The target is a PilZ domain protein from Pseudooctadecabacter, possibly one domain of a longer chain: MKYRAHRYPTRFPVTVDIGGTGVRAVITSISSSGACLNMQPAPKTGQMLTLRHTNTRHVAKVKWATEDKAGIAFSPPLSKPALDRIRFGVNQIGGHTRPRKIGFAG

The starting design is a 78-residue minibinder: GKYHIAVYDDPKDPGYLIVIVDANDPNKDYDPADPKQPNKNVTFRYDLKTKTFTLIENEAPASPAEIERYKRLARPFV

The site has three parts. The target's C-terminal stretch, R100 to A105, pairs with the binder's first strand through backbone hydrogen bonds. Its N-terminal segment, R7 to R11, lies against the binder's first two strands and the long loop that follows them. That loop and the later strands also reach a surface formed by target T28 to C36 and K63 to A73. All structures and binding effects here are computed rather than measured, and may be mistaken. Each round applies its changes to the incumbent, the best design so far.

Round 1 changes the binder by N41->I and F77->L, and the variant is predicted to bind far worse. Binder N41, in the third strand, hydrogen-bonds to the backbone of target T28, which an isoleucine side chain cannot do. Binder F77, in the helix, rests against target K101, G103 and A105, and leucine offers less flat surface there. The variant has no reliable bound model, so either loss could be responsible.

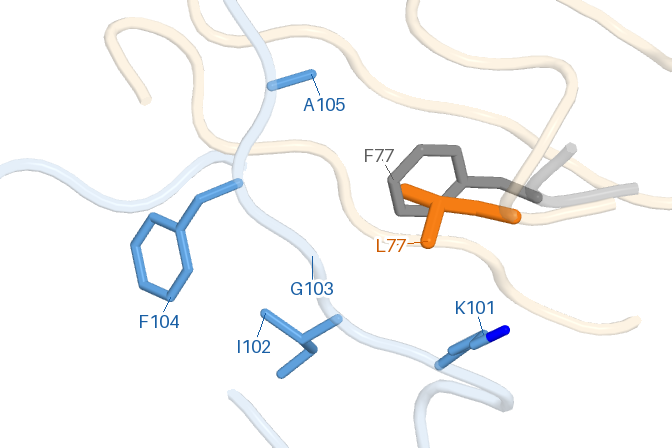
F77->L beside target K101 to A105, with the old side chain in gray, the new one in orange and target residues in blue. Throughout, dashed lines are the polar contacts of just the one model drawn; the text follows the consensus of the predictions, so the two can differ.

In round 2, after K2->W and E59->R, predicted binding deteriorates sharply. Binder K2, just ahead of the first strand, only grazes target A105, whereas the binder's loop residue E59 forms a salt bridge with target K69. Arginine would set one positive charge against another. That is a plausible cause, although the variant cannot be placed with confidence and the bulky tryptophan may contribute.

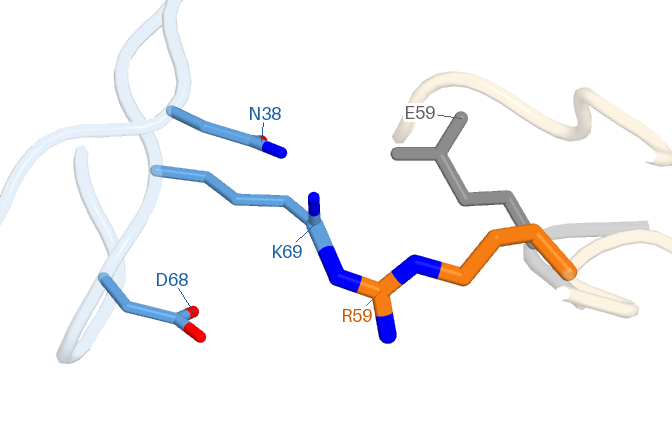
E59->R with target N38, D68 and K69.

In round 3, A6->E and D9->F make for a far worse binder in the prediction. Both sit in the binder's first strand. A6 lies at the edge of contact with target P9, K101 and I102, where a long, charged side chain may not fit. Binder D9 pairs with target R100, a salt bridge that phenylalanine cannot keep. No dependable complex emerges to distinguish these explanations.

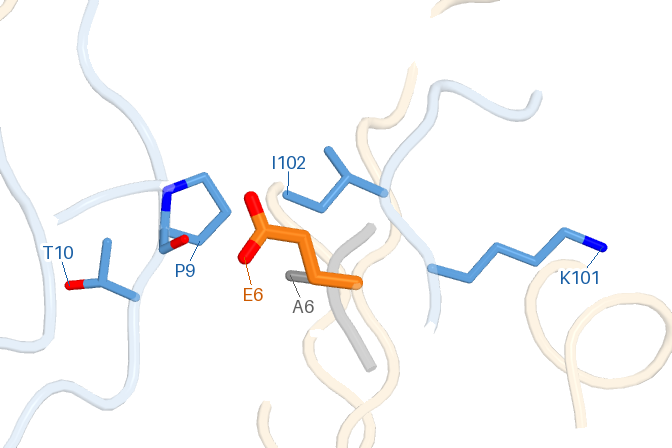
A6->E, laid onto the incumbent's pose, among target P9, T10, K101 and I102.

In round 4, Y8->D and N41->T appear to impair modelled binding severely. Binder Y8 extends from the first strand across target T10, R11, R98 and P99, and hydrogen-bonds to the R11 backbone. Aspartate complements the arginines in charge but lacks the ring's reach and area. Threonine at binder position 41 stays polar but may be too short to reach target T28. Both readings are inferences, since the variant's placement is uncertain.

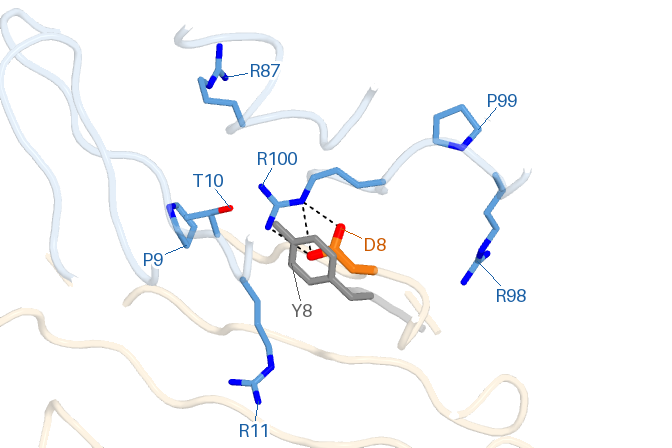
Y8->D with target P9 to R11, R87 and R98 to R100.

For the H4->V and L73->H variant of round 5, the predicted interface is weaker. Binder H4, in the first strand, touches target Y8, P9, I102 and F104, spanning both ends of the target chain. Binder L73, in the helix, meets target A105. Valine may be too small for the first role and histidine too polar for the second, but there is no trustworthy pose to check this against. The starting design remains the incumbent.

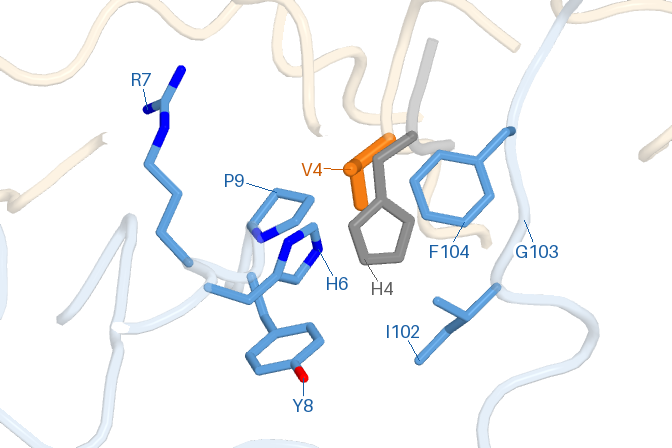
H4->V between target H6 to P9 and I102 to F104.

In round 6, after K2->H and Q37->Y, predicted binding improves. Where binder K2 only brushed target A105, H2 lies against target F104, a reasonable partner for a flat ring. In the binder's long loop, Q37 had marginal contact with target R7, and Y37 now hydrogen-bonds to it through its own backbone, suggesting an effect on loop shape. Binder A6 also gains contact with target P9, and binder P32 with target I30, while binder F77 leaves target A105. The credit cannot be divided, and both changes are carried forward.

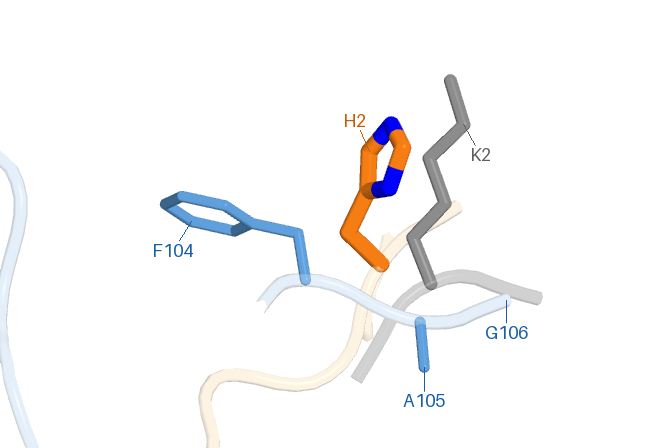
K2->H beside target F104, A105 and G106.

In round 7, H2->K and H4->L make for a worse predicted binder. The restored lysine touches target F104 and A105, and the leucine keeps histidine's contacts with target P9 and F104 while adding target Y8. These local contacts do not explain the decline. Elsewhere, binder I5 and F77 gain target A105, but binder A6, Y8 and A33 lose target P9, T10 and I72 respectively, so the cost may be spread across the interface.

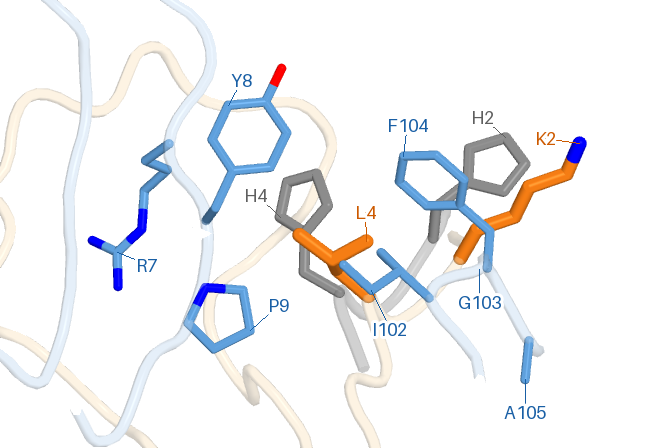
H4->L and H2->K with target R7 to P9 and I102 to A105.

In round 8, I20->Y and N39->D appear to weaken computed binding greatly. Binder I20, in the second strand, sits against target P9, where tyrosine could be too large. Binder N39, in the long loop, hydrogen-bonds to target T28 and touches target C36. Aspartate has nearly the same shape, but adds a charge and removes the amide's ability to donate a hydrogen bond. Without a credible bound structure, neither effect can be confirmed.

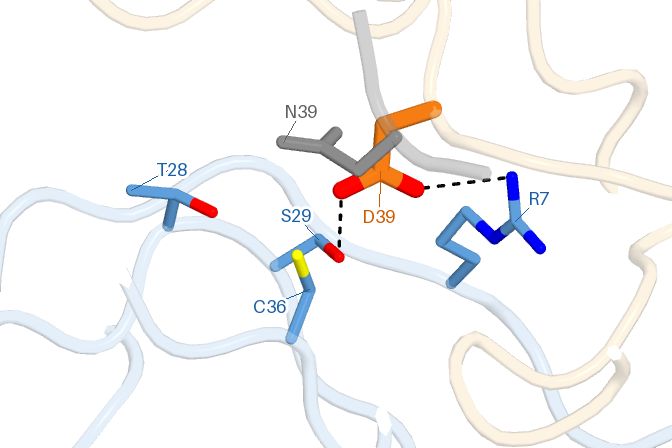
N39->D with target R7, T28, S29 and C36.

For the N24->A and F77->Y variant of round 9, the interface is predicted to bind better. Binder position 24, in the long loop, stays on the fringe of target R7. In the incumbent, binder F77 contacts target G103; Y77 keeps that contact, adds target K101 and hydrogen-bonds to the backbone of target F104. Keeping the ring while adding a hydroxyl seems well suited to this stretch of target backbone, though the change is not tested alone. Binder H2 also reaches target A105, and the backbone of binder P38 bonds to target R7. Both changes join the incumbent.

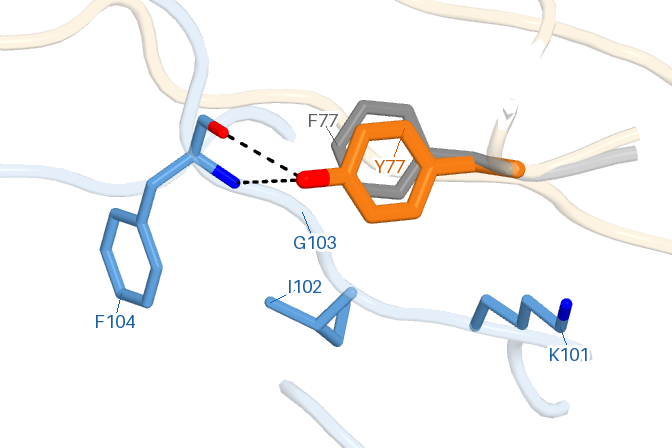
F77->Y alongside target K101 to F104.

In round 10, after Y3->M and Y30->V, modelled binding deteriorates. In the binder's first strand, M3 preserves both the backbone pairing and the packing with target A105. In the long loop, binder Y30 lay against target R7, which V30 scarcely reaches. An aromatic face suits arginine's flat, charged group, so this loss is the more visible explanation, although binder H2 also slips away from target A105.

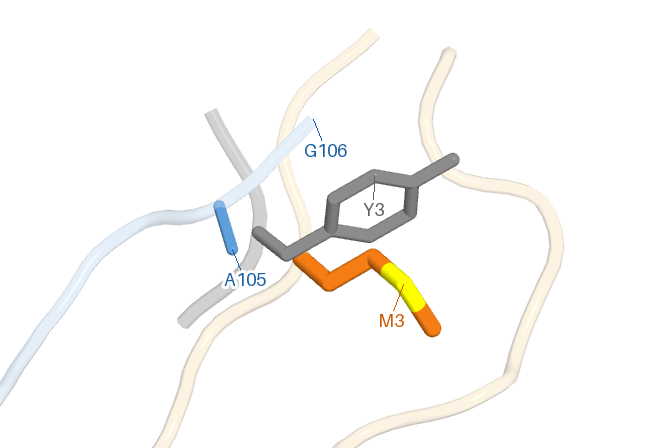
Y3->M beside target A105 and G106.

In round 11, I20->Q and Y77->R make for a binder expected to bind worse. Binder Q20 retains contact with target P9 and T10 and adds a hydrogen bond to the T10 backbone. Binder R77 pairs backbone to backbone with target G103, but gives up tyrosine's contact with target K101 and its bond to target F104. The pose shifts: binder H2 loses target F104 and A105, while new hydrogen bonds form to target R7 and S31. The added bonds apparently do not repay the losses, and arginine may be unwelcome beside such a basic stretch.

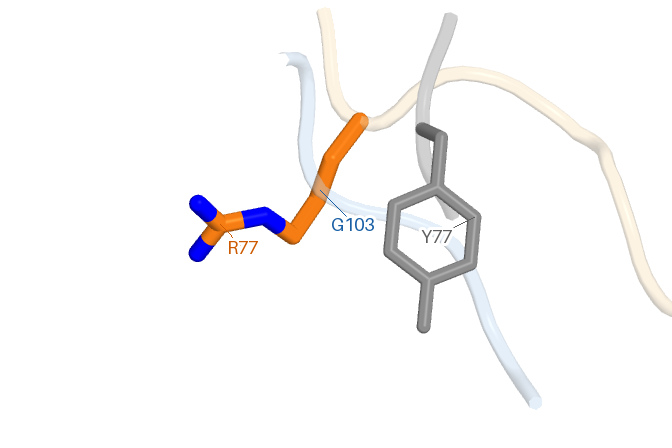
Y77->R near target G103, with the old binder laid onto the new pose.

In round 12, K28->R and Y37->F appear to impair predicted binding. Both are conservative changes in the binder's long loop. Position 28 has no consistent contact with the target before or after, and F37 keeps the backbone hydrogen bond to target R7. The only contact lost is between binder H2 and target A105, so the contacts leave this result largely unexplained.

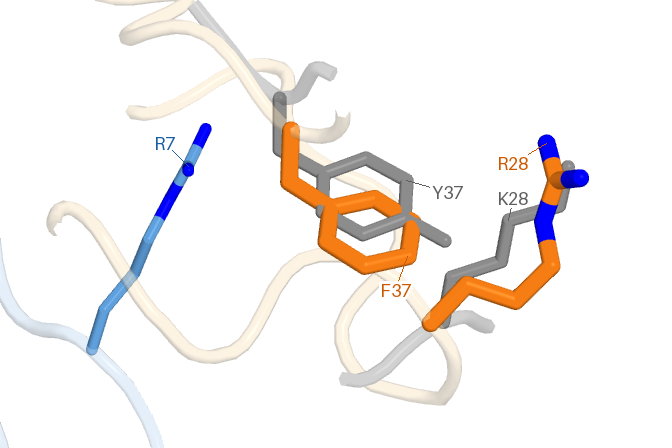
Y37->F and K28->R with target R7.

For the P35->K and K40->F variant of round 13, the computed interface is far weaker. Binder P35 rests against target W64, a favorable pairing of proline with an aromatic ring, and it also restricts the long loop's backbone. Lysine probably weakens both roles. Binder K40, in the same loop, only skims target R7, but phenylalanine there could disturb the loop too. How the variant would sit on the target is unresolved.

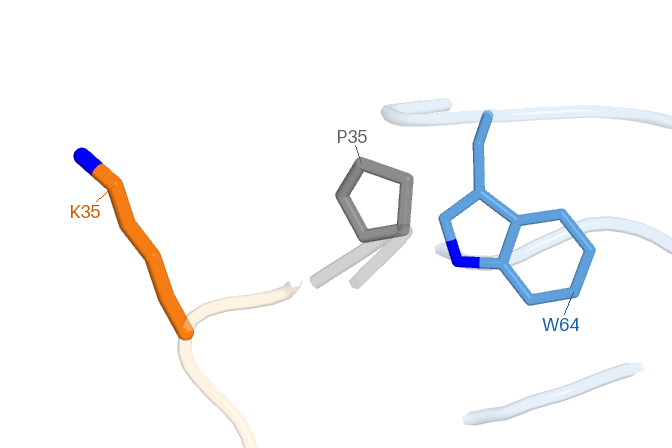
P35->K, laid onto the incumbent's pose, beside target W64.

In round 14, after I5->Y and A33->V, predicted binding declines. Locally, both larger residues gain contacts. Binder Y5 keeps the strand pairing with target G103 and adds target A105. In the long loop, binder V33 keeps target K63 and A73, adds target G34 and I72, and bonds through its backbone to target W64. However, binder H4 loses target Y8, and the binder's own Y8 trades target T10 and R11 for F88. The extra bulk may loosen the hold on the target's N-terminal segment.

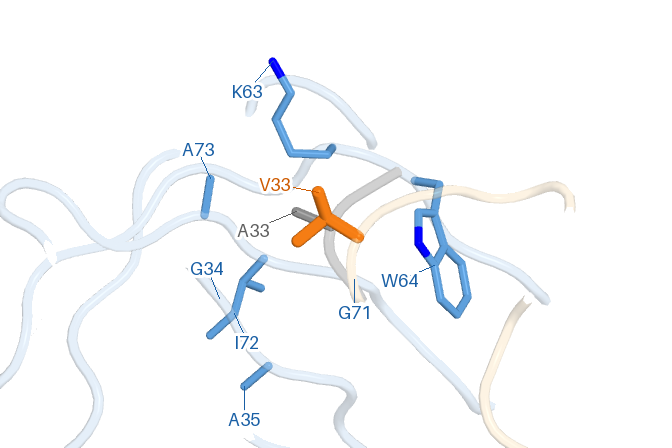
A33->V among target G34, A35, K63, W64 and G71 to A73.

In round 15, D29->Y and P38->A make for a better predicted binder. Both lie in the binder's long loop. D29 made only glancing contact with target R4 and H6, whereas Y29 lays its ring against target A5. Binder A38 loses proline's backbone bond to target R7 and stays just within reach of target R7 and W64. Elsewhere, binder Y8 gains a bond to the backbone of target R11, binder P11 meets target H96, and binder L73 meets target G106. The new aromatic surface, a more flexible loop or both may be responsible, and the pair is kept.

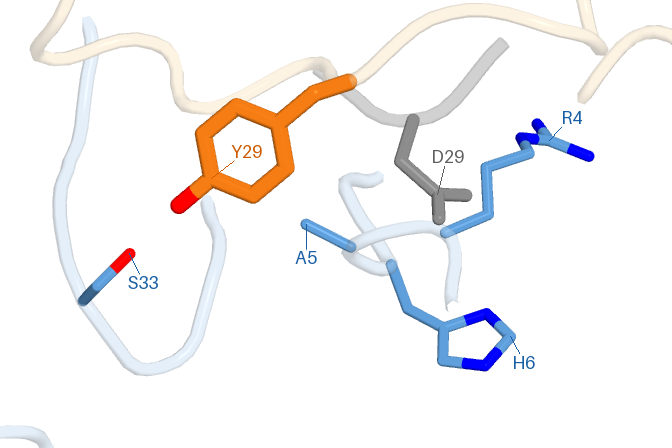
D29->Y with target R4, A5, H6 and S33.

In round 16, A6->F and R69->K appear to impair modelled binding heavily. Binder A6 holds its methyl group against target P9, in the middle of the paired strand, and a phenyl ring probably cannot fit there. The change at binder position 69, in the helix and only marginally near target G106, keeps the charge. No reliable pose results. Glutamate at position 6 also accompanied a large decline, which is consistent with a size limit, though neither substitution is isolated.

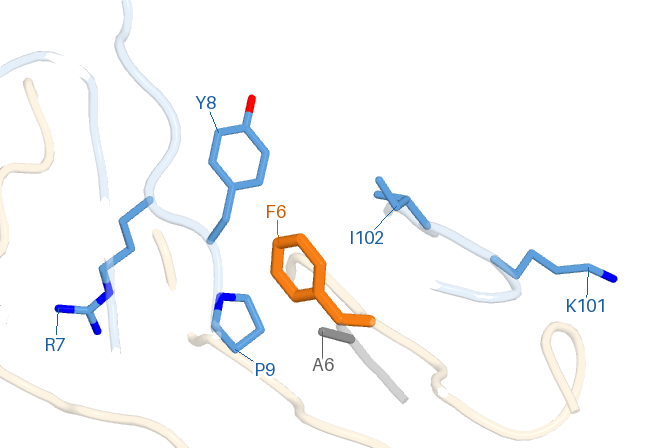
A6->F with target R7 to P9, K101 and I102.

The best design is the one from round 15, which carries K2->H, N24->A, D29->Y, Q37->Y, P38->A and F77->Y. It is predicted to bind far better than the start, and its interface is modelled with confidence.

Its sequence is: GHYHIAVYDDPKDPGYLIVIVDAADPNKYYDPADPKYANKNVTFRYDLKTKTFTLIENEAPASPAEIERYKRLARPYV

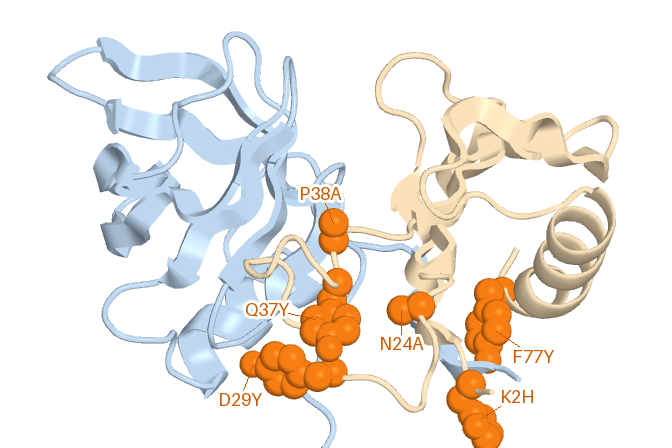
The whole final complex, with the target in pale blue, the binder in pale orange and side chains that differ from the start as orange spheres.

The predictions favor a binder whose first strand pairs with target R100 to A105 through the backbones of positions 3, 5 and 7. Along that strand they favor histidine at 4, a small residue at 6 against target P9, tyrosine at 8 reaching target R11, and an acid at 9 for target R100. Binder H2 and Y77 add rings against the same C-terminal stretch, with Y77 also bonding to its backbone, while aliphatic residues at 20 and 73 cover target P9 and A105.

In the binder's long loop, the predictions favor tyrosines at 29, 30 and 37 around target A5 and R7, and the best design retains prolines at 32 and 35 by target W64. It also keeps asparagines at 39 and 41 for target T28, and glutamates at 57 and 59 for target K69. Because every change comes paired with another, these preferences are provisional. The predictions argue against bulk at binder position 6, positive charge at 59 or 77, and removing the rings at 8, 30 or 35. They also disfavor gaining local contacts at the expense of those with the target's two terminal segments.